User: The target is the ParE-like toxin domain-containing protein, a bacterial protein whose sequence here may be only one domain of it. ParE-type toxins are best known from bacterial toxin-antitoxin systems. The binder is a nanobody, and both chains are numbered sequentially from their first residue.
Target sequence: MTSDTTREFRRRLAALSPDVRAYARRAYARWMRDPWHPSLQFKTIHQTLPIYSVRIGLHWRAIGVKRDDMIVWFWIGSHKHYDQKVEQLRRTQ
Starting nanobody sequence: EVQLQESGGGLVQAGGSLRLSCAASGRTLSSFTVGWFRQAPGKEREFVAEIIWLVGYTYYADSVKGRFTISRDNAKNTVYLQMNSLKPEDTAVYYCAARYTSSTDYRYWGQGTQVTVSS

Folding the sequences together gives this model.
């Protein structure tokens, strides 16, 4: 499984602190070796759309959409904003 | 059920530009990837470009990279193909198509619009 990022994801990532960017790099390195590693909590978050989330450090998550065998990461944020974003996405039909 | 209607085809001189539109109806496109295909006489239909509606992520065939741009307008439920630096080999019937983003199979197709590039 491969990945890519959207411009929006890259902009969001660049606005985060250096520590969070380091957490993201470590999570990505682990995801590349084993996307299903338990610490990543890589899982679907929508019943019908191929939308996944992954844990980044203790307090952050990223969200991607699967295209064929590739994940396109389009969002990253804190757990609080993540809950709101997931609710927004689940209302998309 | 998604219905697709292309428009914007026509005759244009080599080096010129043309913008195709694909209006969708029946349902919103949030679960879909929308693409453009083309078929020249005597040739198999070929992929041109696609966009994942939900996030705006685009992907292009090598033959059109840098010259064509696919985009979307959420309010109009419409996908565009901006074609610049057109060449005679771009002459084809262009088809708008849609697939569920979870699938590789394009299920919904428009009727096609003719693009002719004169030298």
């Amino acid at each position: 499984m491969t990945s890519d990022t959207t411009r929006e994801f890259r902009r969001r990532l660049a606005a985060l602190s250096p520590d969070v960017r380091a957490y993201a790099r470590r999570a990505y390195a682990r995801w590349m070796r084993d996307p299903w590693h338990p610490s990543l909590q890589f899982k679907t978050i929508h019943q019908t759309l191929p939308i996944y989330s992954v844990r980044i450090g203790l307090h952050w998550r990223a969200i991607g959409v699967k295209r064929d065998d590739m994940i396109v990461w389009f969002w990253i944020g804190s757990h609080k904003h993540y809950d709101q974003k997931v609710e927004q996405l689940r209302r998309t039909q | 059920e998604v219905q697709l209607q292309e428009s914007g085809g026509g005759l244009v001189q080599a080096g010129g530009s043309l913008r195709l539109s694909c209006a969708a109806s029946g349902r919103t496109l949030s679960s879909f990837t929308v693409g453009w295909f083309r078929q020249a006489p005597g040739k198999e239909r070929e992929f041109v470009a696609e966009i994942i509606w939900l996030v705006g992520y685009t992907y292009y065939a090598d033959s059109v990279k840098g010259r064509f741009t696919i985009s979307r307008d959420n309010a109009k439920n419409t996908v565009y193909l901006q074609m610049n630096s057109l060449k005679p080999e771009d002459t084809a019937v262009y088809y708008c198509a849609a697939r569920y983003t979870s699938s590789t199979d394009y299920r919904y197709w428009g009727q096609g619009t003719q693009v002719t590039v004169s030298s």
Where does the nanobody sit, and what holds it there?

Expert: It sits on a patch built from target strands, with D4, T5, I51, V65, R67, M70, V72 and F74, edged by loops carrying T6, L49, P50, D68, T92 and Q93. The patch is largely greasy, with charge at D4, R67 and D68. Both the structures and the verdicts on binding are computed, the verdicts coming from a predicted score for the interface; nothing here is measured.

In the starting design, the baseline for now, CDR2 does much of the work. The binder's E50 forms a salt bridge with the target's R67, I52 and V55 cover V65 and its neighbours, L54 rests against I51, and Y57 hydrogen-bonds to D4 while lying over D4, M70 and V72. In CDR3, R99 pairs with the target's D68 although R67, of like charge, is close by, and T101 and S102 lean on P50. In CDR1, the S30 side chain hydrogen-bonds to the backbone of Q93.

User: Take L54 in CDR2, which rests against the target's I51. What does the mutation L54S do?

Expert: It brings a large predicted loss, and the baseline stays. The model no longer places the binder with confidence, so no contact of S54 can be trusted. Leucine offers I51 a greasy surface; serine is small and polar, which probably suits that neighbour poorly.

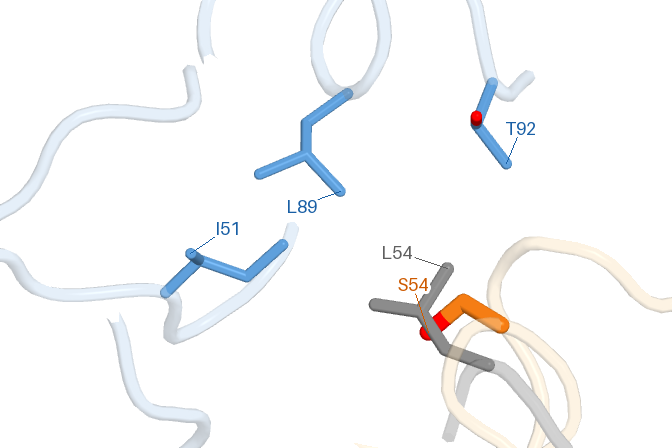
L54S in close-up, with the old side chain in gray, the new one in orange and the target's I51, L89 and T92 in blue. Only one of the repeated predictions is pictured each time, with dashes for its possible hydrogen bonds; the discussion ignores those that don't recur across predictions.

User: And S102I, at the CDR3 position beside the target's P50?

Expert: This variant also takes a large predicted loss, so the baseline is unchanged. Yet I102 still packs against P50, just as S102 does. The listed contacts don't explain the drop; the bulkier side chain may fit badly, but that is a guess.

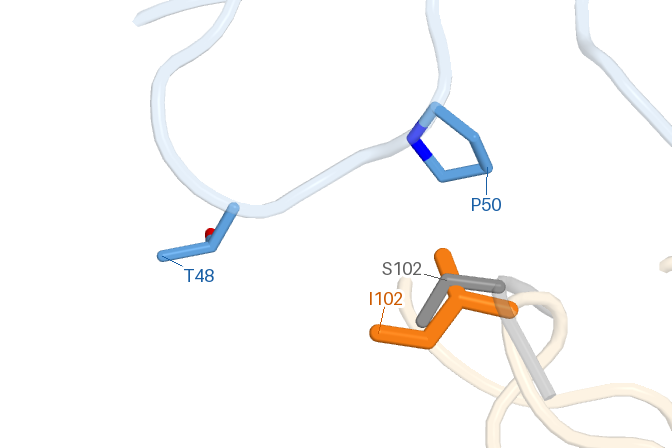
S102I in close-up, with the target's T48 and P50.

User: Next is CDR1. T33 has no lasting contact with the target. What happens with T33I?

Expert: The prediction shows no real change, and the baseline stays as it is. The binder settles in a different pose, where I33 only grazes the target's T6 and V72. Such slight contact may be why the added greasy surface earns nothing here.

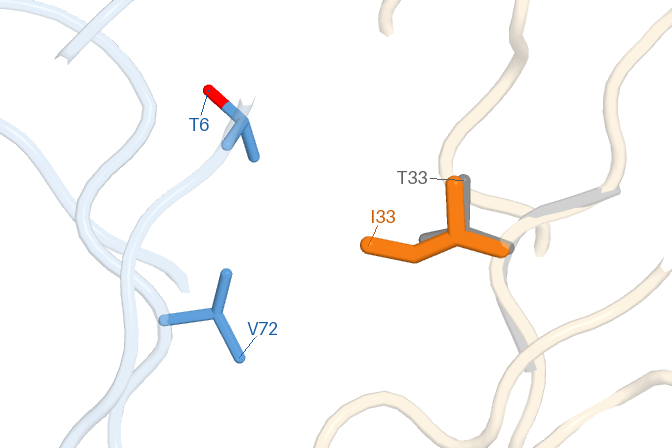
T33I in close-up, with the old binder laid onto the new pose and the target's T6 and V72 shown.

User: D105 in CDR3 doesn't touch the target either. How does D105T fare?

Expert: About level with the baseline, which is kept. T105 makes no lasting contact, as D105 made none. Elsewhere, the hydrogen bond from S30 to the backbone of the target's Q93 disappears, apparently at little predicted cost.

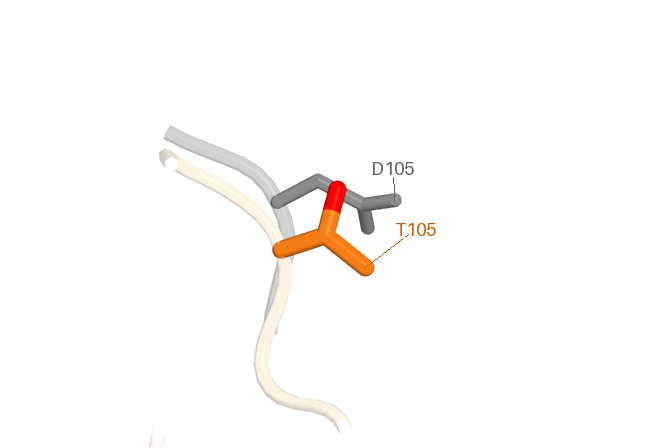
D105T in close-up, where no target residue is near enough to be drawn.

User: Y57 has both a hydrogen bond to the target's D4 and a broad packing surface. What about Y57P?

Expert: A large predicted loss follows, and the baseline holds. No trustworthy pose remains. Proline has neither the aromatic ring that covers D4, M70 and V72 nor the hydroxyl of tyrosine, so it probably can't replace what Y57 does.

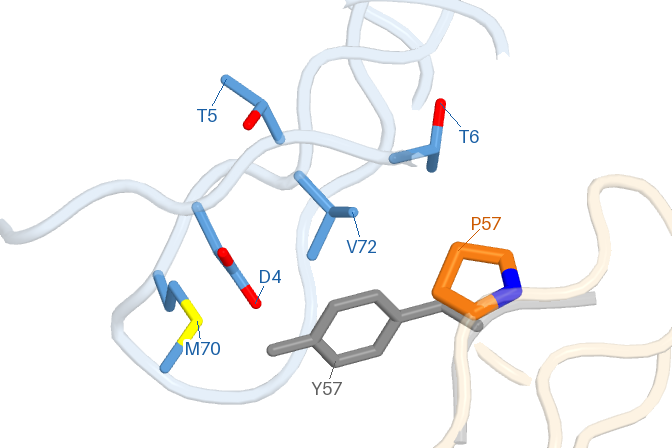
Y57P in close-up, with the target's D4, T5, T6, M70 and V72.

User: R99 pairs with the target's D68 but lies near R67. Does R99H help or hurt?

Expert: It hurts: the variant shows a plain predicted loss, and the baseline remains. H99 has no lasting contact, so the salt bridge to D68 is gone, and S102 comes away from P50. S31 gains a hydrogen bond to the backbone of Q93, which doesn't make up the difference. Histidine is a weaker partner for an acid, being mostly uncharged at neutral pH, and that likely contributes.

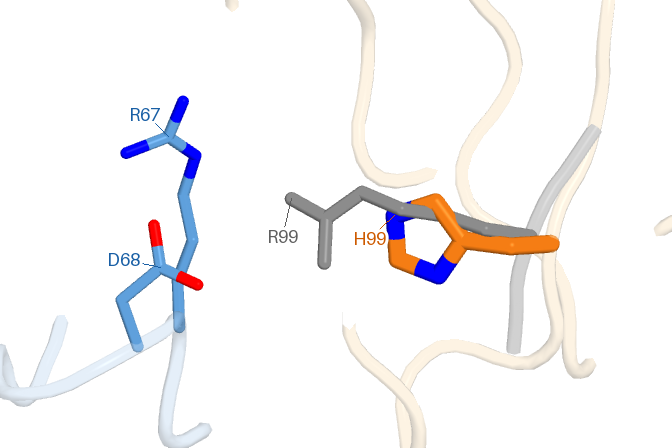
R99H in close-up, with the target's R67 and D68.

User: Now three mutations together: E50R, Y57F and T101L. How does that variant do?

Expert: Together they give a large predicted loss, leaving the baseline in place. The pose is too uncertain to read contacts from. E50R puts a positive charge where the baseline's E50 pairs with the target's positive R67, so repulsion is a plausible factor, but the trio can't show which mutation matters most.

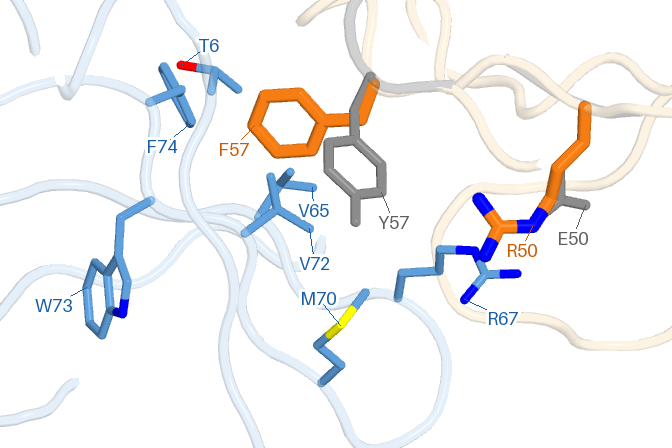
Y57F and E50R in close-up, with the variant laid onto the earlier design's pose and the target's T6, V65, R67, M70, V72, W73 and F74 shown.

User: What does Y57F do by itself?

Expert: Alone it is a plain predicted loss, milder than the trio's, and the baseline stands. F57 still packs on the target's D4 and V72, but the hydrogen bond to D4 and the contact with M70 are gone. Since phenylalanine keeps the ring and lacks only the hydroxyl, that polar group seems to matter.

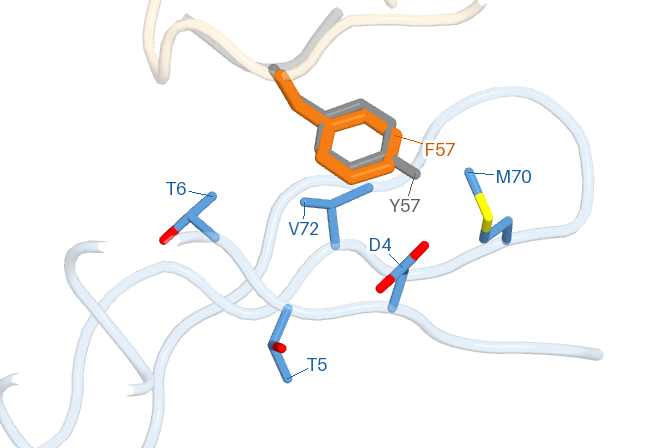
Y57F in close-up, with the target's D4, T5, T6, M70 and V72.

User: Another combination: L54Q, Y57I and S102D. What is the verdict?

Expert: The verdict is a large predicted loss, with no dependable pose and no change of baseline. Y57I removes the ring and hydroxyl, L54Q swaps a greasy side chain for a polar one, and S102D places a charge beside the target's P50. Any of these could hurt, and the variant doesn't separate them.

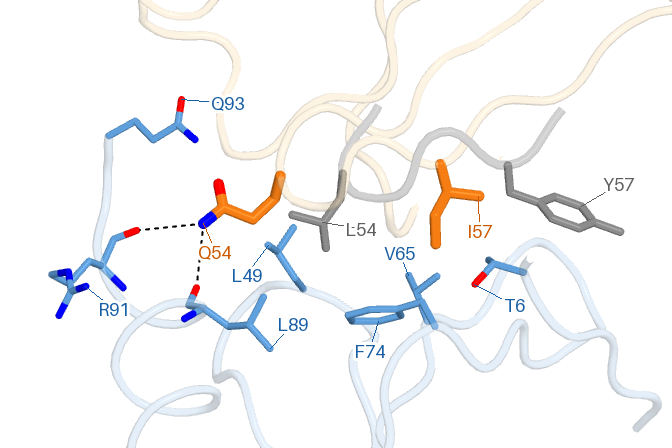
Y57I and L54Q in close-up, with the target's T6, L49, V65, F74, L89, R91 and Q93.

User: How about T28H, E50Q and Y57N together? T28 only grazes the target's Q93.

Expert: Again the predicted loss is large, the pose is unreliable and the baseline is kept. E50Q gives up the negative charge that pairs with the target's R67, and Y57N gives up the aromatic ring. Both probably weaken the predicted interface, though their shares, and that of T28H, remain unknown.

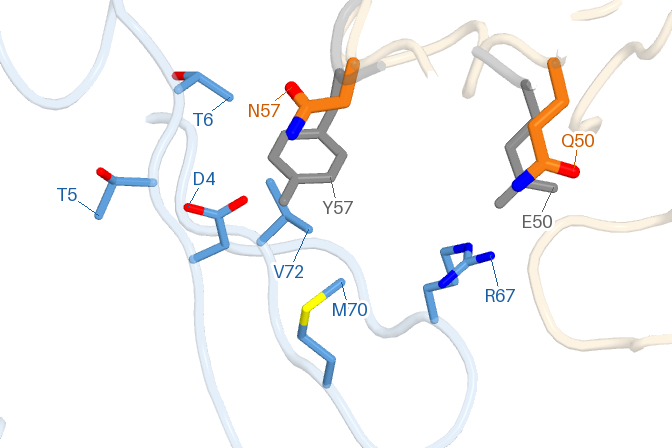
Y57N and E50Q in close-up, with the target's D4, T5, T6, R67, M70 and V72.

User: Consider S31T, T101I and D105T in one variant. S31 only brushes the target's L49 and Q93, while T101 packs on P50.

Expert: This one is a predicted gain, and it becomes the new baseline, carrying T31, I101 and T105. T31 now packs properly on L49 and Q93, I101 keeps its hold on P50, and Y57 adds a contact with T6. L54 loses I51. The extra nonpolar surface of threonine and isoleucine may help, but S31T and T101I aren't tested apart. T105 still touches nothing, and D105T alone made no real difference earlier.

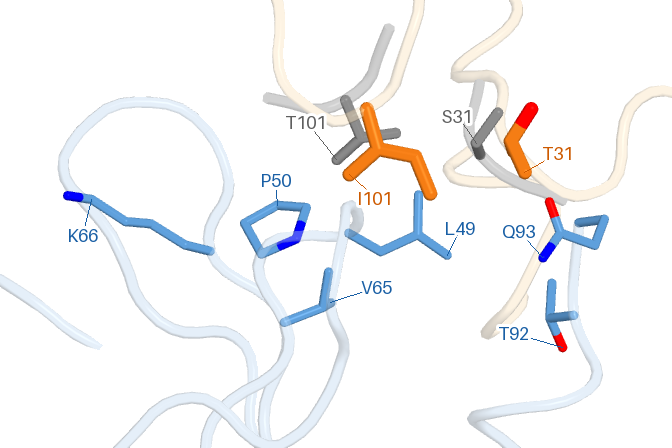
T101I and S31T in close-up, with the target's L49, P50, V65, K66, T92 and Q93.

User: On this new baseline, what does T33I do?

Expert: Here it yields a predicted gain, so I33 joins the baseline. Unlike in the starting design, I33 packs on the target's R67. L54 returns to I51 and I101 reaches V65, while Y59 lets go of R67. Isoleucine probably pays off here because its greasy surface now has something to cover; the same mutation depends on its surroundings.

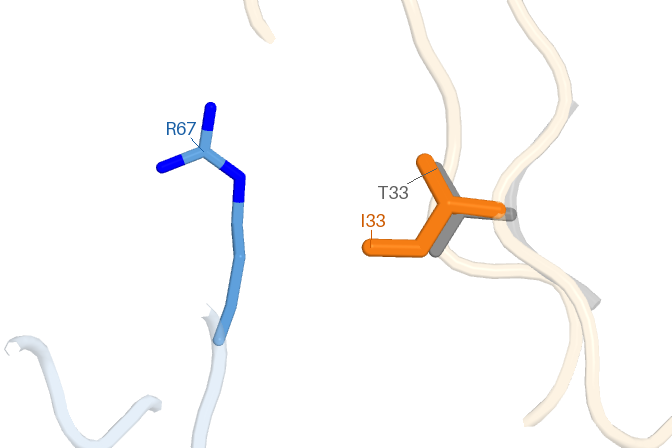
T33I in close-up, with the target's R67.

User: G56 in CDR2 has no lasting target contact. What about G56D?

Expert: Another predicted gain, and D56 is carried forward in the baseline. The new side chain itself doesn't reach the target. Y57 picks up T5, while L54 gives up I51 once more. These small shifts don't clearly explain the improvement.

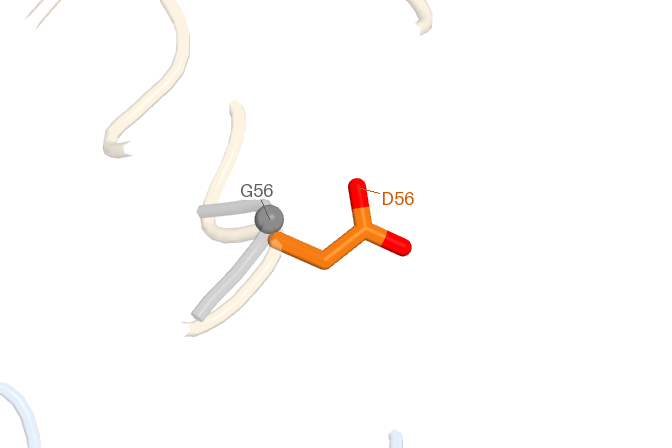
G56D in close-up, where no target residue is near enough to be drawn.

User: Three more at once: I52S, L54M and R99K. In the current baseline I52 packs on the target's R67, L54 only skims L49, I51 and T92, and R99 still pairs with D68. What follows?

Expert: A large predicted loss follows, without a pose to rely on, and the baseline is retained. I52S exchanges a greasy side chain for a small polar one, a likely contributor. L54M stays nonpolar and R99K stays positive, yet the variant can't clear either of them.

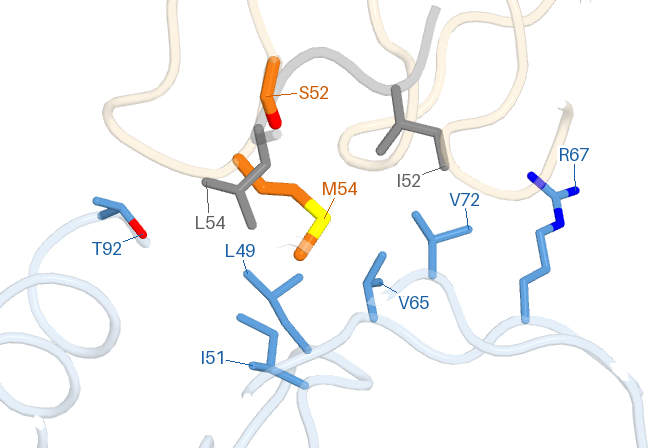
L54M and I52S in close-up, with the target's L49, I51, V65, R67, V72 and T92.

User: Y57 now touches the target's D4, T5, T6, M70 and V72. What does Y57D do?

Expert: The predicted loss is large, and the baseline does not move. The binder shifts to another pose, in which D57 packs on F74 and forms a salt bridge with the target's K85. That new pairing doesn't rescue the variant. An acid facing the acidic D4 would be expected to repel it, which may be why the old arrangement is abandoned.

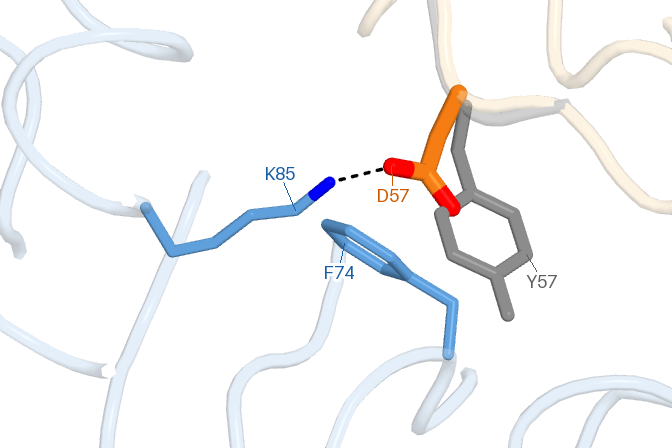
Y57D in close-up, with the old binder laid onto the new pose and the target's F74 and K85 shown.

User: And I33F, at the CDR1 position that packs on the target's R67?

Expert: That is a plain predicted loss, so I33 stays in the baseline. F33 still packs on R67, and Y59 even regains its contact there. The contacts therefore don't account for the result; the larger ring may simply fit less well.

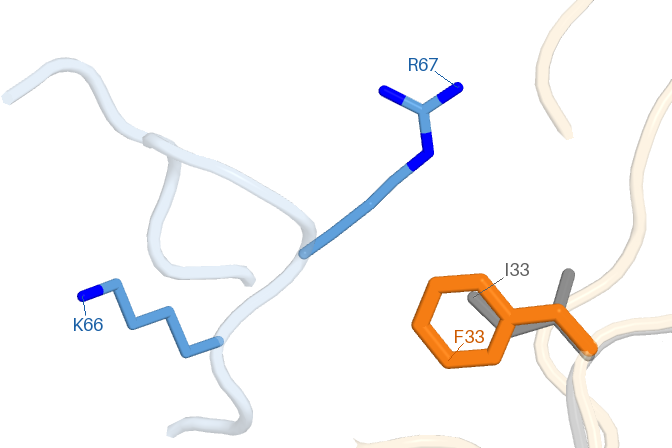
I33F in close-up, with the target's K66 and R67.

User: Which design stands as the overall best, and how does it compare with the start?

Expert: The best is the baseline that carries S31T, T33I, G56D, T101I and D105T. It shows a large predicted gain over the starting design, with a confidently modelled interface, though whether it really binds is unknown.
Final nanobody sequence: EVQLQESGGGLVQAGGSLRLSCAASGRTLSTFIVGWFRQAPGKEREFVAEIIWLVDYTYYADSVKGRFTISRDNAKNTVYLQMNSLKPEDTAVYYCAARYISSTTYRYWGQGTQVTVSS

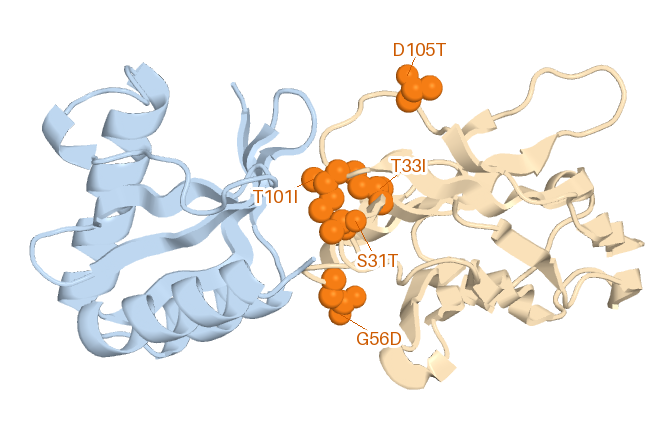
The whole final complex, with the target in pale blue, the binder in pale orange and the side chains that differ from the start as orange spheres.

User: So what does this target want from a binder?

Expert: Above all, the predictions favor a tyrosine at position 57, where it hydrogen-bonds to the target's D4 and lies across T5, T6, M70 and V72. Removing only the hydroxyl costs something; proline or aspartate costs far more, and the variants with isoleucine or asparagine there also fail badly, though in company.

Charge should match the target's. An acid at 50 suits R67, and the losses that include E50R or E50Q agree without proving it. A base at 99 suits D68: histidine is disfavored, while lysine is unresolved because it was tried only in a combination.

Around these, nonpolar side chains are favored. I52 and V55 cover the strand surface, and I101 covers P50 and V65. Isoleucine at 33 does better than phenylalanine, and better than threonine once the surroundings suit it. T31 packs on L49, though its own share of the gain is unproven. At 54, serine is to be avoided, even though leucine's contact with I51 comes and goes among the better designs.

At 102, the predictions favor keeping the small serine over isoleucine. Finally, contact isn't everything: D56 helps in the prediction without touching the target, for reasons the contacts leave open.